# Substitutions in a nanobody against anthranilate synthase

The target is an archaeal anthranilate synthase, possibly a single domain of it.

Target sequence: MTLRILLIDNYDSFVYNIAQYLGEMGADVIVERNDSPALDAHFGSVDGYVISPGPGHPRESGRSLDVISNHGFGRPVLGVCLGHQAIGMVHGGTITRAPQVVHGKVSRISHSSDALFDNVPSPFSATRYHSLIVSREGLPESLEVIAQLDTGEVMALKVGGHRTYGVQFHPESVMTSHGRTILSNFLEMCKR

Starting nanobody, numbered sequentially along the chain: EVQLVESGGGLVRAGGSLRLSCAASLRSSDERIHASGWFRQDPGKEREFVAAIFWETGTISYPDSVKGRFTISKDNARNAVYLQMNNLKPEDTAVYYCAVEVLLRGQGLYYDYWGQGTQVTVSS

Modelled complex:
Amino acid sequence: MTLRILLIDNYDSFVYNIAQYLGEMGADVIVERNDSPALDAHFGSVDGYVISPGPGHPRESGRSLDVISNHGFGRPVLGVCLGHQAIGMVHGGTITRAPQVVHGKVSRISHSSDALFDNVPSPFSATRYHSLIVSREGLPESLEVIAQLDTGEVMALKVGGHRTYGVQFHPESVMTSHGRTILSNFLEMCKR
Amino acid sequence: EVQLVESGGGLVRAGGSLRLSCAASLRSSDERIHASGWFRQDPGKEREFVAAIFWETGTISYPDSVKGRFTISKDNARNAVYLQMNNLKPEDTAVYYCAVEVLLRGQGLYYDYWGQGTQVTVSS
């Protein structure tokens, strides 16, 4: 069975690295920019959605917000970096500046053994590039923290009642230990 | 495609030092190294992160297990990354792998490359 995955490109320099990894795992990856008129043909007709990293604030992530607001039209959603922040924001989280701008760093991340992290050790190492975070303060009950830094900063979220996940770190980076495993776990969710 | 050559492994007694080298053979002026790192793996175990350096910013990361003992560095002219390993312990015994992310200029794509590994053995 070949999964069809819509990868929404938020004008990210590295979006095709995500596409390449998913493709190597056997997925048929459709890449469209967040403002492409072609998006309407794909909404509701794919097996899963990936929302790319990108510059700026998640409020400016275009049609990515439609996928998130509609809960992936019943299919799994994975948001990476900016996409994670967009998921947090749409579901009532607060987007704030990170304590320090991160422009390439490998950090230790602990996780809660969610299905997204199946066969991933806790802790694991992951690459981060971000100036914004989803604040832990005032986080709605519908947003479950499933991974974090030792300092408590949110590194992954799950939306309650839905298969919608965000990761603040970059699973597509070679420096992210088990990044391919995380992406493979997402594709397994898309089979249902 | 880019080739990575690791060297500098070997057998050393506990408390000793080794310096690993990894040179990247970039194929065109359109390729630049974005990030480099070292990982290690014992047989039957998962690959463990050891060190990373981001070339534009110079940002360096280490896990607690090696912090203060290992130092990663780079040489832009040689497209090389190094790992200086001091005060080696038997638990540092592993195959050490170099990894690089190479930016292909003009396409905005990073490609990942791995070396074939070099054995480090630390005897008590």
């Amino acid at each position: 069975m070949t999964l069809r995955i819509l990868l929404i490109d938020n004008y990210d320099s590295f979006v095709y690295n995500i596409a390449q990894y998913l493709g190597e795992m056997g997925a048929d990856v459709i890449v469209e920019r967040n403002d492409s008129p072609a998006l309407d043909a794909h909404f509701g007709s794919v097996d899963g959605y990936v929302i790319s990293p990108g510059p700026g604030h998640p409020r400016e992530s275009g049609r990515s917000l439609d996928v998130i607001s509609n809960h992936g039209f019943g299919r799994p959603v994975l948001g990476v970096c900016l996409g994670h922040q967009a998921i947090g924001m749409v579901h009532g989280g607060t987007i704030t500046r990170a304590p320090q701008v991160v422009h390439g760093k490998v950090s230790r991340i602990s996780h809660s053994s969610d299905a997204l992290f199946d066969n991933v050790p806790s802790p694991f190492s992951a690459t981060r590039y971000h100036s914004l975070i989803v604040s832990r303060e005032g986080l709605p009950e519908s947003l479950e923290v499933i991974a974090q830094l030792d300092t408590g900063e949110v590194m992954a979220l799950k939306v309650g009642g839905h298969r919608t996940y965000g990761v603040q770190f970059h699973p597509e980076s070679v420096m992210t230990s088990h990044g391919r495993t995380i992406l493979s776990n997402f594709l397994e969710m898309c089979k249902r | 495609e880019v080739q990575l050559v690791e060297s500098g492994g070997g057998l050393v007694r506990a408390g000793g030092s080794l310096r690993l080298s990894c040179a990247a053979s970039l194929r065109s002026s359109d390729e630049r190294i974005h990030a480099s790192g070292w990982f290690r793996q014992d047989p039957g175990k998962e690959r463990e992160f050891v060190a990373a350096i981001f070339w534009e910013t110079g940002t360096i990361s280490y896990p607690d297990s090696v912090k203060g003992r290992f130092t990663i560095s780079k040489d832009n002219a040689r497209n090389a990354v190094y790992l200086q390993m001091n005060n080696l312990k038997p638990e540092d015994t592993a195959v050490y792998y170099c990894a690089v992310e190479v930016l292909l200029r003009g396409q905005g794509l990073y490609y990942d490359y791995w070396g074939q590994g070099t054995q480090v053995t630390v005897s008590s």

Nothing was measured: all structures and outcomes here are computed predictions.

## Variant 1

H34N replaced a CDR1 histidine that packed against target Y129 and hydrogen-bonded to it. Predicted binding was essentially unchanged, and the substitution was not kept. Asparagine retained the hydrogen bond without the packing, and contacts gained elsewhere may have compensated.

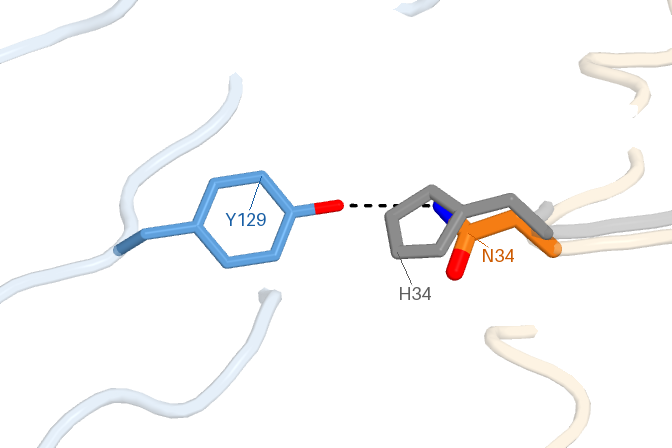
H34N beside target Y129, with the old side chain gray, the new one orange and target residues blue. Here and below, any dashes link polar atoms that lie close in one sampled model; the description keeps to bonds found in a majority of the models.

## Variant 2

L109R+Y110H+Y111S altered CDR3, where L109 lay against target Y16, Y110 contacted target F14 and N17, and Y111 had no stable partner. The variant came out ahead in the prediction and became the running best. R109 still lay against Y16, while H110 packed on both F14 and N17. The smaller ring may fit better there, but no substitution can be credited individually.

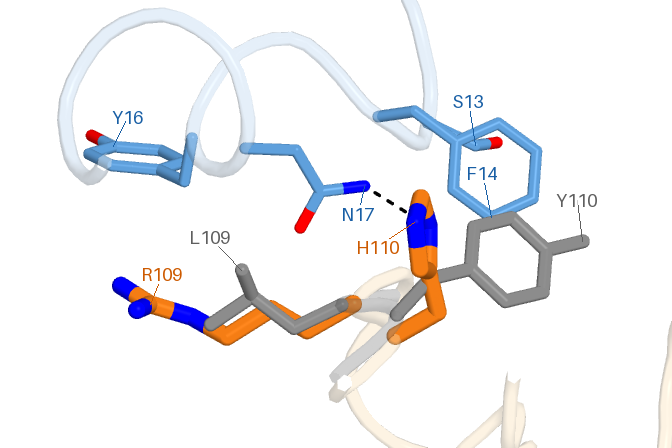
Y110H and L109R near target S13, F14, Y16 and N17.

## Variant 3

G108R added a side chain where CDR3 only grazed target S13 and F14. The modelled interaction got stronger, making this the running best. Arginine formed a salt bridge with target D9, hydrogen-bonded to the D12 backbone, and met Y16 through packing and a backbone-to-backbone hydrogen bond. Its reach and charge apparently outweighed any repulsion from nearby target R33.

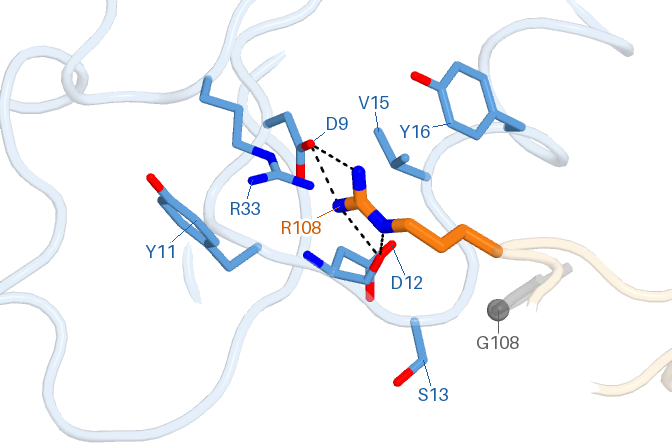
G108R among target D9, D12, Y16 and R33.

## Variant 4

E31D+R108G+H110Y changed a CDR1 residue without steady contacts, the arginine bridging to target D9, and the histidine now packing on and hydrogen-bonding to target N17. The set was predicted to weaken binding and was dropped. D31 had no stable partner either, G108 only brushed target S13, and Y110 packed on S13 and F14 without the N17 bonds. Given variant 3, losing the arginine probably contributed.

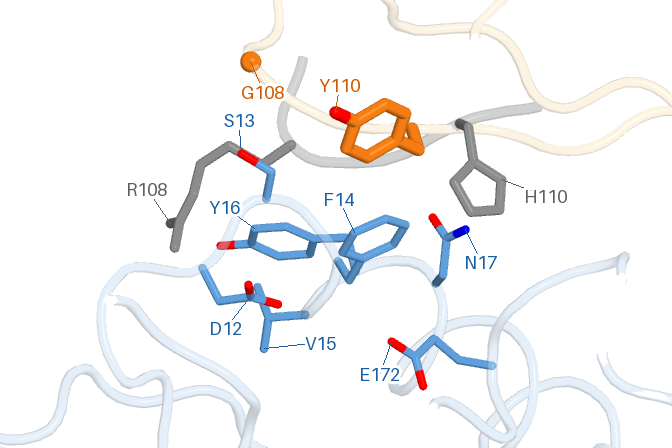
R108G and H110Y near target D12, S13, F14, Y16 and N17.

## Variant 5

F54S+S61N+R108G replaced that arginine along with two CDR2 residues. F54 covered target G104, K105, V106, T127 and Y129, and S61 bonded to the V106 backbone. The variant fell far behind in the prediction and was discarded. No reliable binding arrangement emerged, so new contacts could not be read. Removing large side chains from two separate patches may have left too little to position the nanobody.

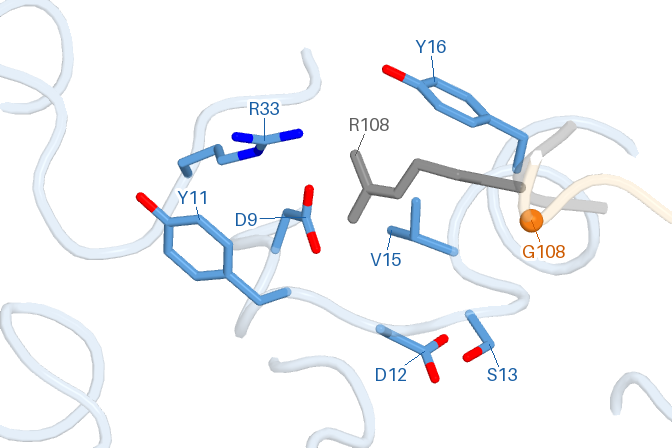
R108G near target D9, D12 and Y16, with the variant superimposed on the earlier design's pose.

## Variant 6

In A52G+L103V+R109P, the original alanine lightly touched target V106 and M175, the leucine packed on target F14, and the arginine on target Y16. Modelled binding weakened sharply, so the running best stood. G52 and V103 made only glancing contact. P109 stayed against Y16, but its neighbor R108 lost both its salt bridge and its hold on Y16. Proline's constrained backbone may have reshaped the loop, though the shorter side chains could also have mattered.

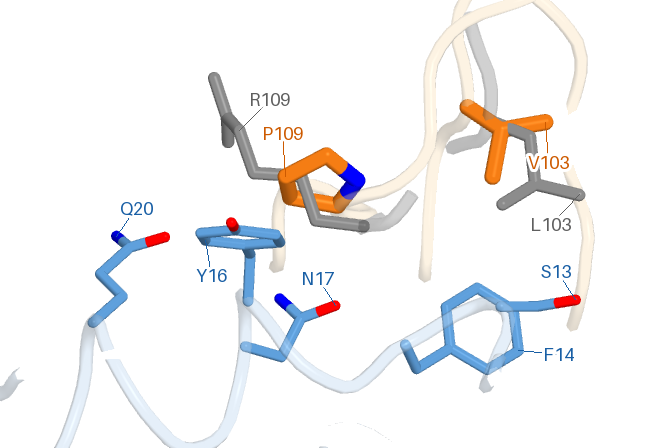
R109P and L103V near target S13, F14 and Y16.

## Variant 7

H34D+L103F+D112G changed the histidine against target F14 and Y129, the leucine against F14, and an aspartate that bonded to target Y21 and packed on V174. The prediction came out about level, and the variant was not adopted. None of the new residues made firm contact, and binder R108 lost its salt bridge and hydrogen bonds. Gains elsewhere, including a salt bridge from binder D64 to the target's own R108, may have offset this.

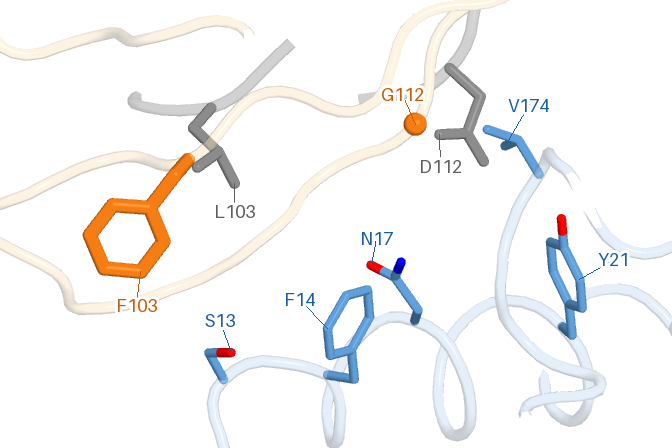
D112G and L103F near target S13, F14, Y21 and V174.

## Variant 8

D112T changed only the aspartate contacting target Y21 and V174. It was predicted to weaken binding greatly and was rejected. Threonine kept the V174 packing but lost the Y21 hydrogen bond. That loss hardly explains the result, since variant 7 also lacked the bond. Threonine's branched shape may suit this position poorly.

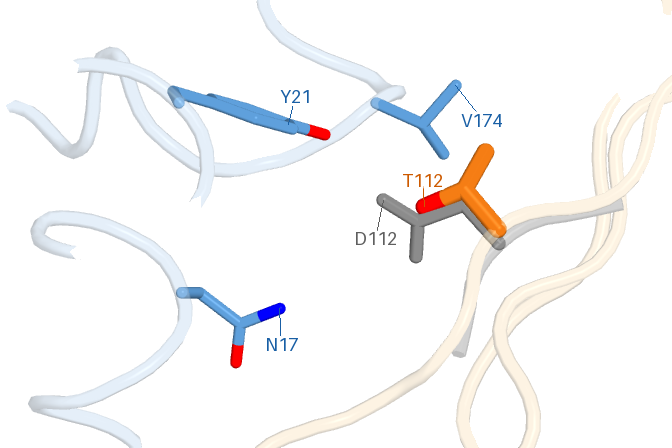
D112T beside target N17, Y21 and V174.

## Variant 9

T57I+S61G+E101I replaced a threonine skimming target H103, the serine bonded to target V106, and a CDR3 glutamate bonded to target S173 and the V174 backbone. The modelled interaction became much weaker, and none was retained. I57 packed on H103 and I101 on V174 and M175, while G61 lost steady contact. Binder R108 and D112 also lost hydrogen bonds. Nonpolar packing seemingly could not replace the polar links.

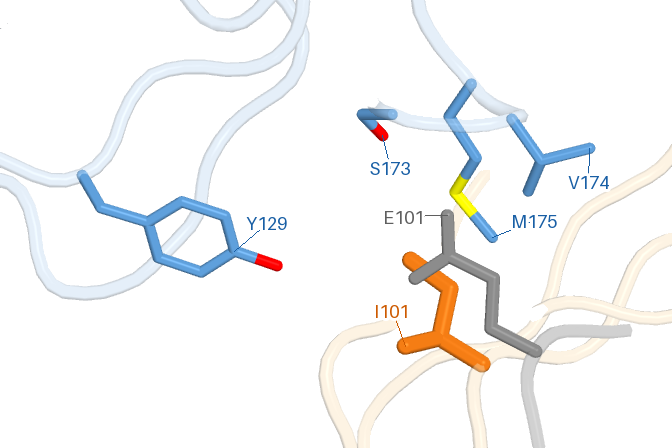
E101I near target Y129, S173, V174 and M175.

## Variant 10

S36V+T57S+T59S changed three residues that made only faint contact, with target M175, H103 and G104 respectively. Together they were predicted to strengthen binding and became the running best. V36 remained marginal, but S57 and S59 hydrogen-bonded to the backbones of H103 and G104, and binder A52 settled against M175. Shedding threonine's methyl group may have let the hydroxyls approach the target strand, although the substitutions were not tested separately.

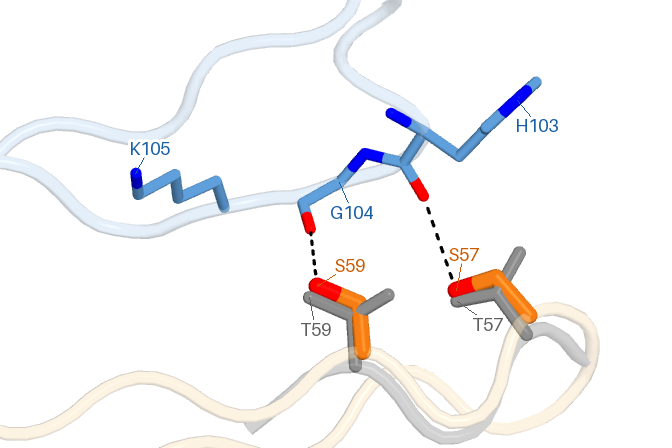
T59S and T57S along target H103, G104 and K105.

## Variant 11

H110S replaced the histidine that packed on target F14 and N17 and bonded to N17 through side chain and backbone. Predicted binding dropped steeply, so histidine stayed. Serine kept F14 contact and a hydrogen bond to N17, but lost the N17 packing and the bond from its own backbone. Binder R109 also lost a bond it had by then formed with target Q20. The ring probably filled space and steadied the loop.

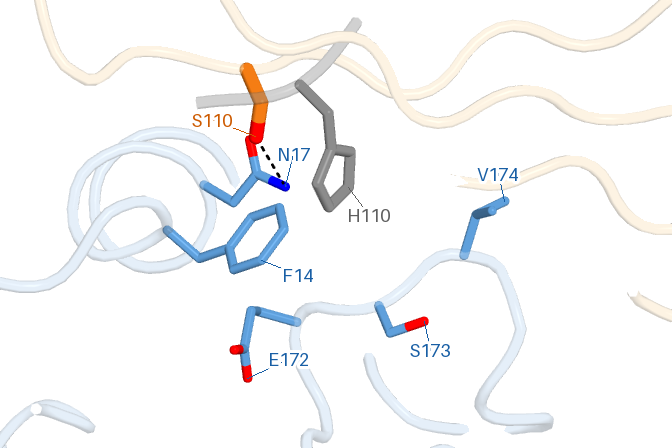
H110S beside target F14 and N17.

## Variant 12

S57R+S61N+R109N changed the serines bonded to the backbones of target H103 and V106, plus the arginine contacting target S13, Y16 and Q20. The prediction barely moved, leaving the running best in place. R57 packed on H103, N61 kept the V106 bond and added target K105, and N109 retained only Y16. New contacts, including those of framework E46 with target P121 and H178, may have balanced the losses.

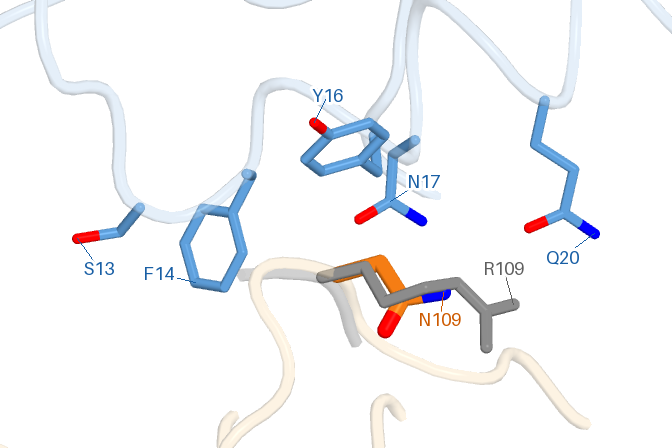
R109N near target S13, Y16 and Q20.

## Variant 13

A52Q+R108Y+D112I replaced the alanine against target M175, the arginine paired with target D9, and the aspartate against target V174. This variant came out far behind in the prediction and was set aside. The complex could not be modelled with confidence. Tyrosine cannot form arginine's salt bridge, and isoleucine branches like the threonine of variant 8, but the cause remained unresolved.

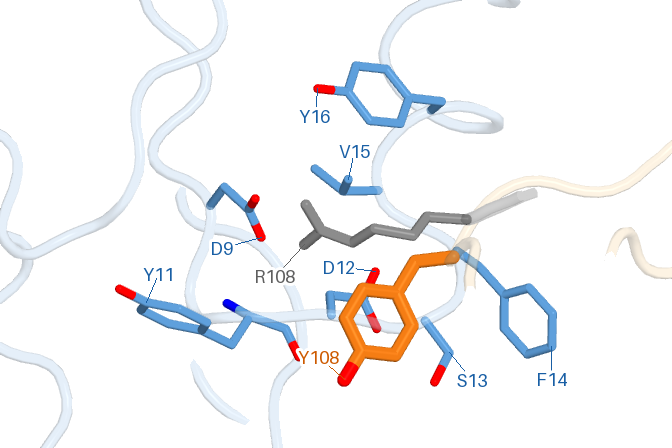
R108Y near target D9, D12 and Y16, with the variant overlaid on the earlier design's pose.

## Variant 14

V36F+H110E+D112F altered the valine grazing target M175, the histidine on target F14 and N17, and the aspartate on target V174. Binding was predicted to be much weaker, and the running best held. F36 added nothing, E110 lost the packing and side-chain bond to N17, and F112 spread across target Y21, S173 and V174. As in variant 11, losing the histidine was a plausible cost.

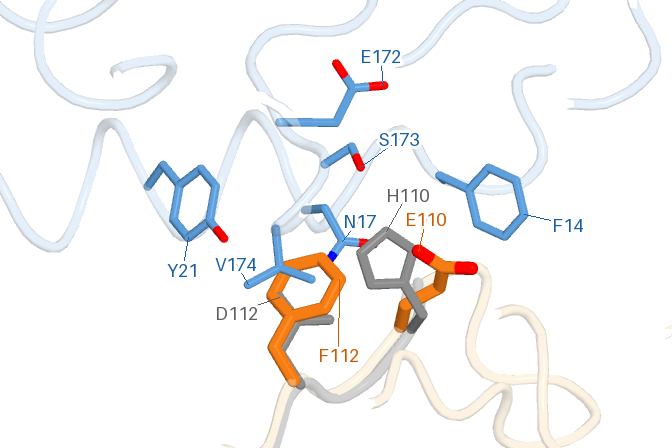
H110E and D112F near target F14, N17, Y21, S173 and V174.

## Variant 15

A35R+S57R+S59T changed a CDR1 alanine just touching target M175 and the serines bonded to target H103 and G104. The modelled interaction weakened greatly, and the set was not kept. R35 hydrogen-bonded to target G104, T127, Y129 and S173, but R57 and T59 lacked the serines' bonds, and binder H34, A52 and F54 each lost some packing. Since R57 was tolerated in variant 12, crowding by R35 or its partly buried charge was a likelier cause.

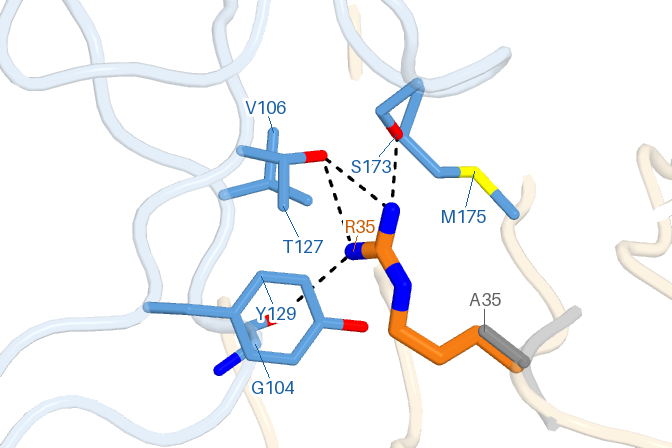
A35R among target G104, T127, Y129, S173 and M175.

## What the predictions favor

The overall best was variant 10, carrying S36V+T57S+T59S+G108R+L109R+Y110H+Y111S. It came out far ahead of the starting nanobody in the prediction, with a confidently modelled interface.

Final sequence: EVQLVESGGGLVRAGGSLRLSCAASLRSSDERIHAVGWFRQDPGKEREFVAAIFWESGSISYPDSVKGRFTISKDNARNAVYLQMNNLKPEDTAVYYCAVEVLLRGQRRHSDYWGQGTQVTVSS

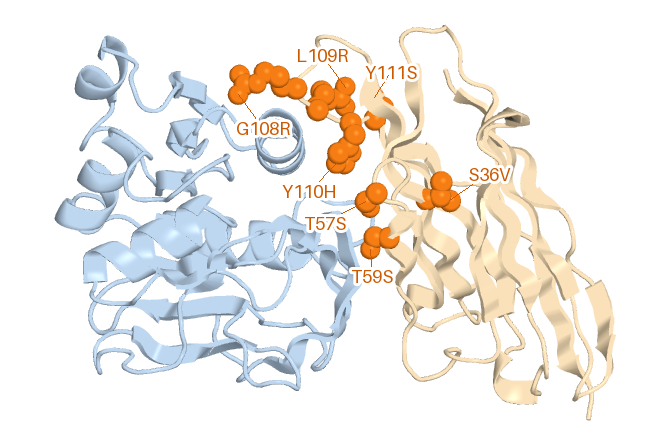
The final complex, with the target pale blue, the nanobody pale orange and side chains differing from the start as orange spheres.

Around target D9 to Q20, the predictions favor arginine at binder position 108, reaching D9, and histidine at 110, fitting against F14 and N17. These had the clearest support from single substitutions. Position 109 appeared more tolerant.

Along target H103 to V106, they favor small hydrogen-bonding side chains at binder 57, 59 and 61, beside the broad aromatic contact of F54, though the evidence came from combined changes. Around target S173 to M175, the best design paired the hydrogen bonds of binder E101 with packing from F39, A52, A99, D112 and W114, while H34 held target Y129.

The predictions argue against threonine at 112, serine at 110 and removing the arginine at 108. Less certainly, they disfavor proline at 109, a nonpolar residue at 101 and arginine at 35, where extra contacts came at the apparent expense of existing ones.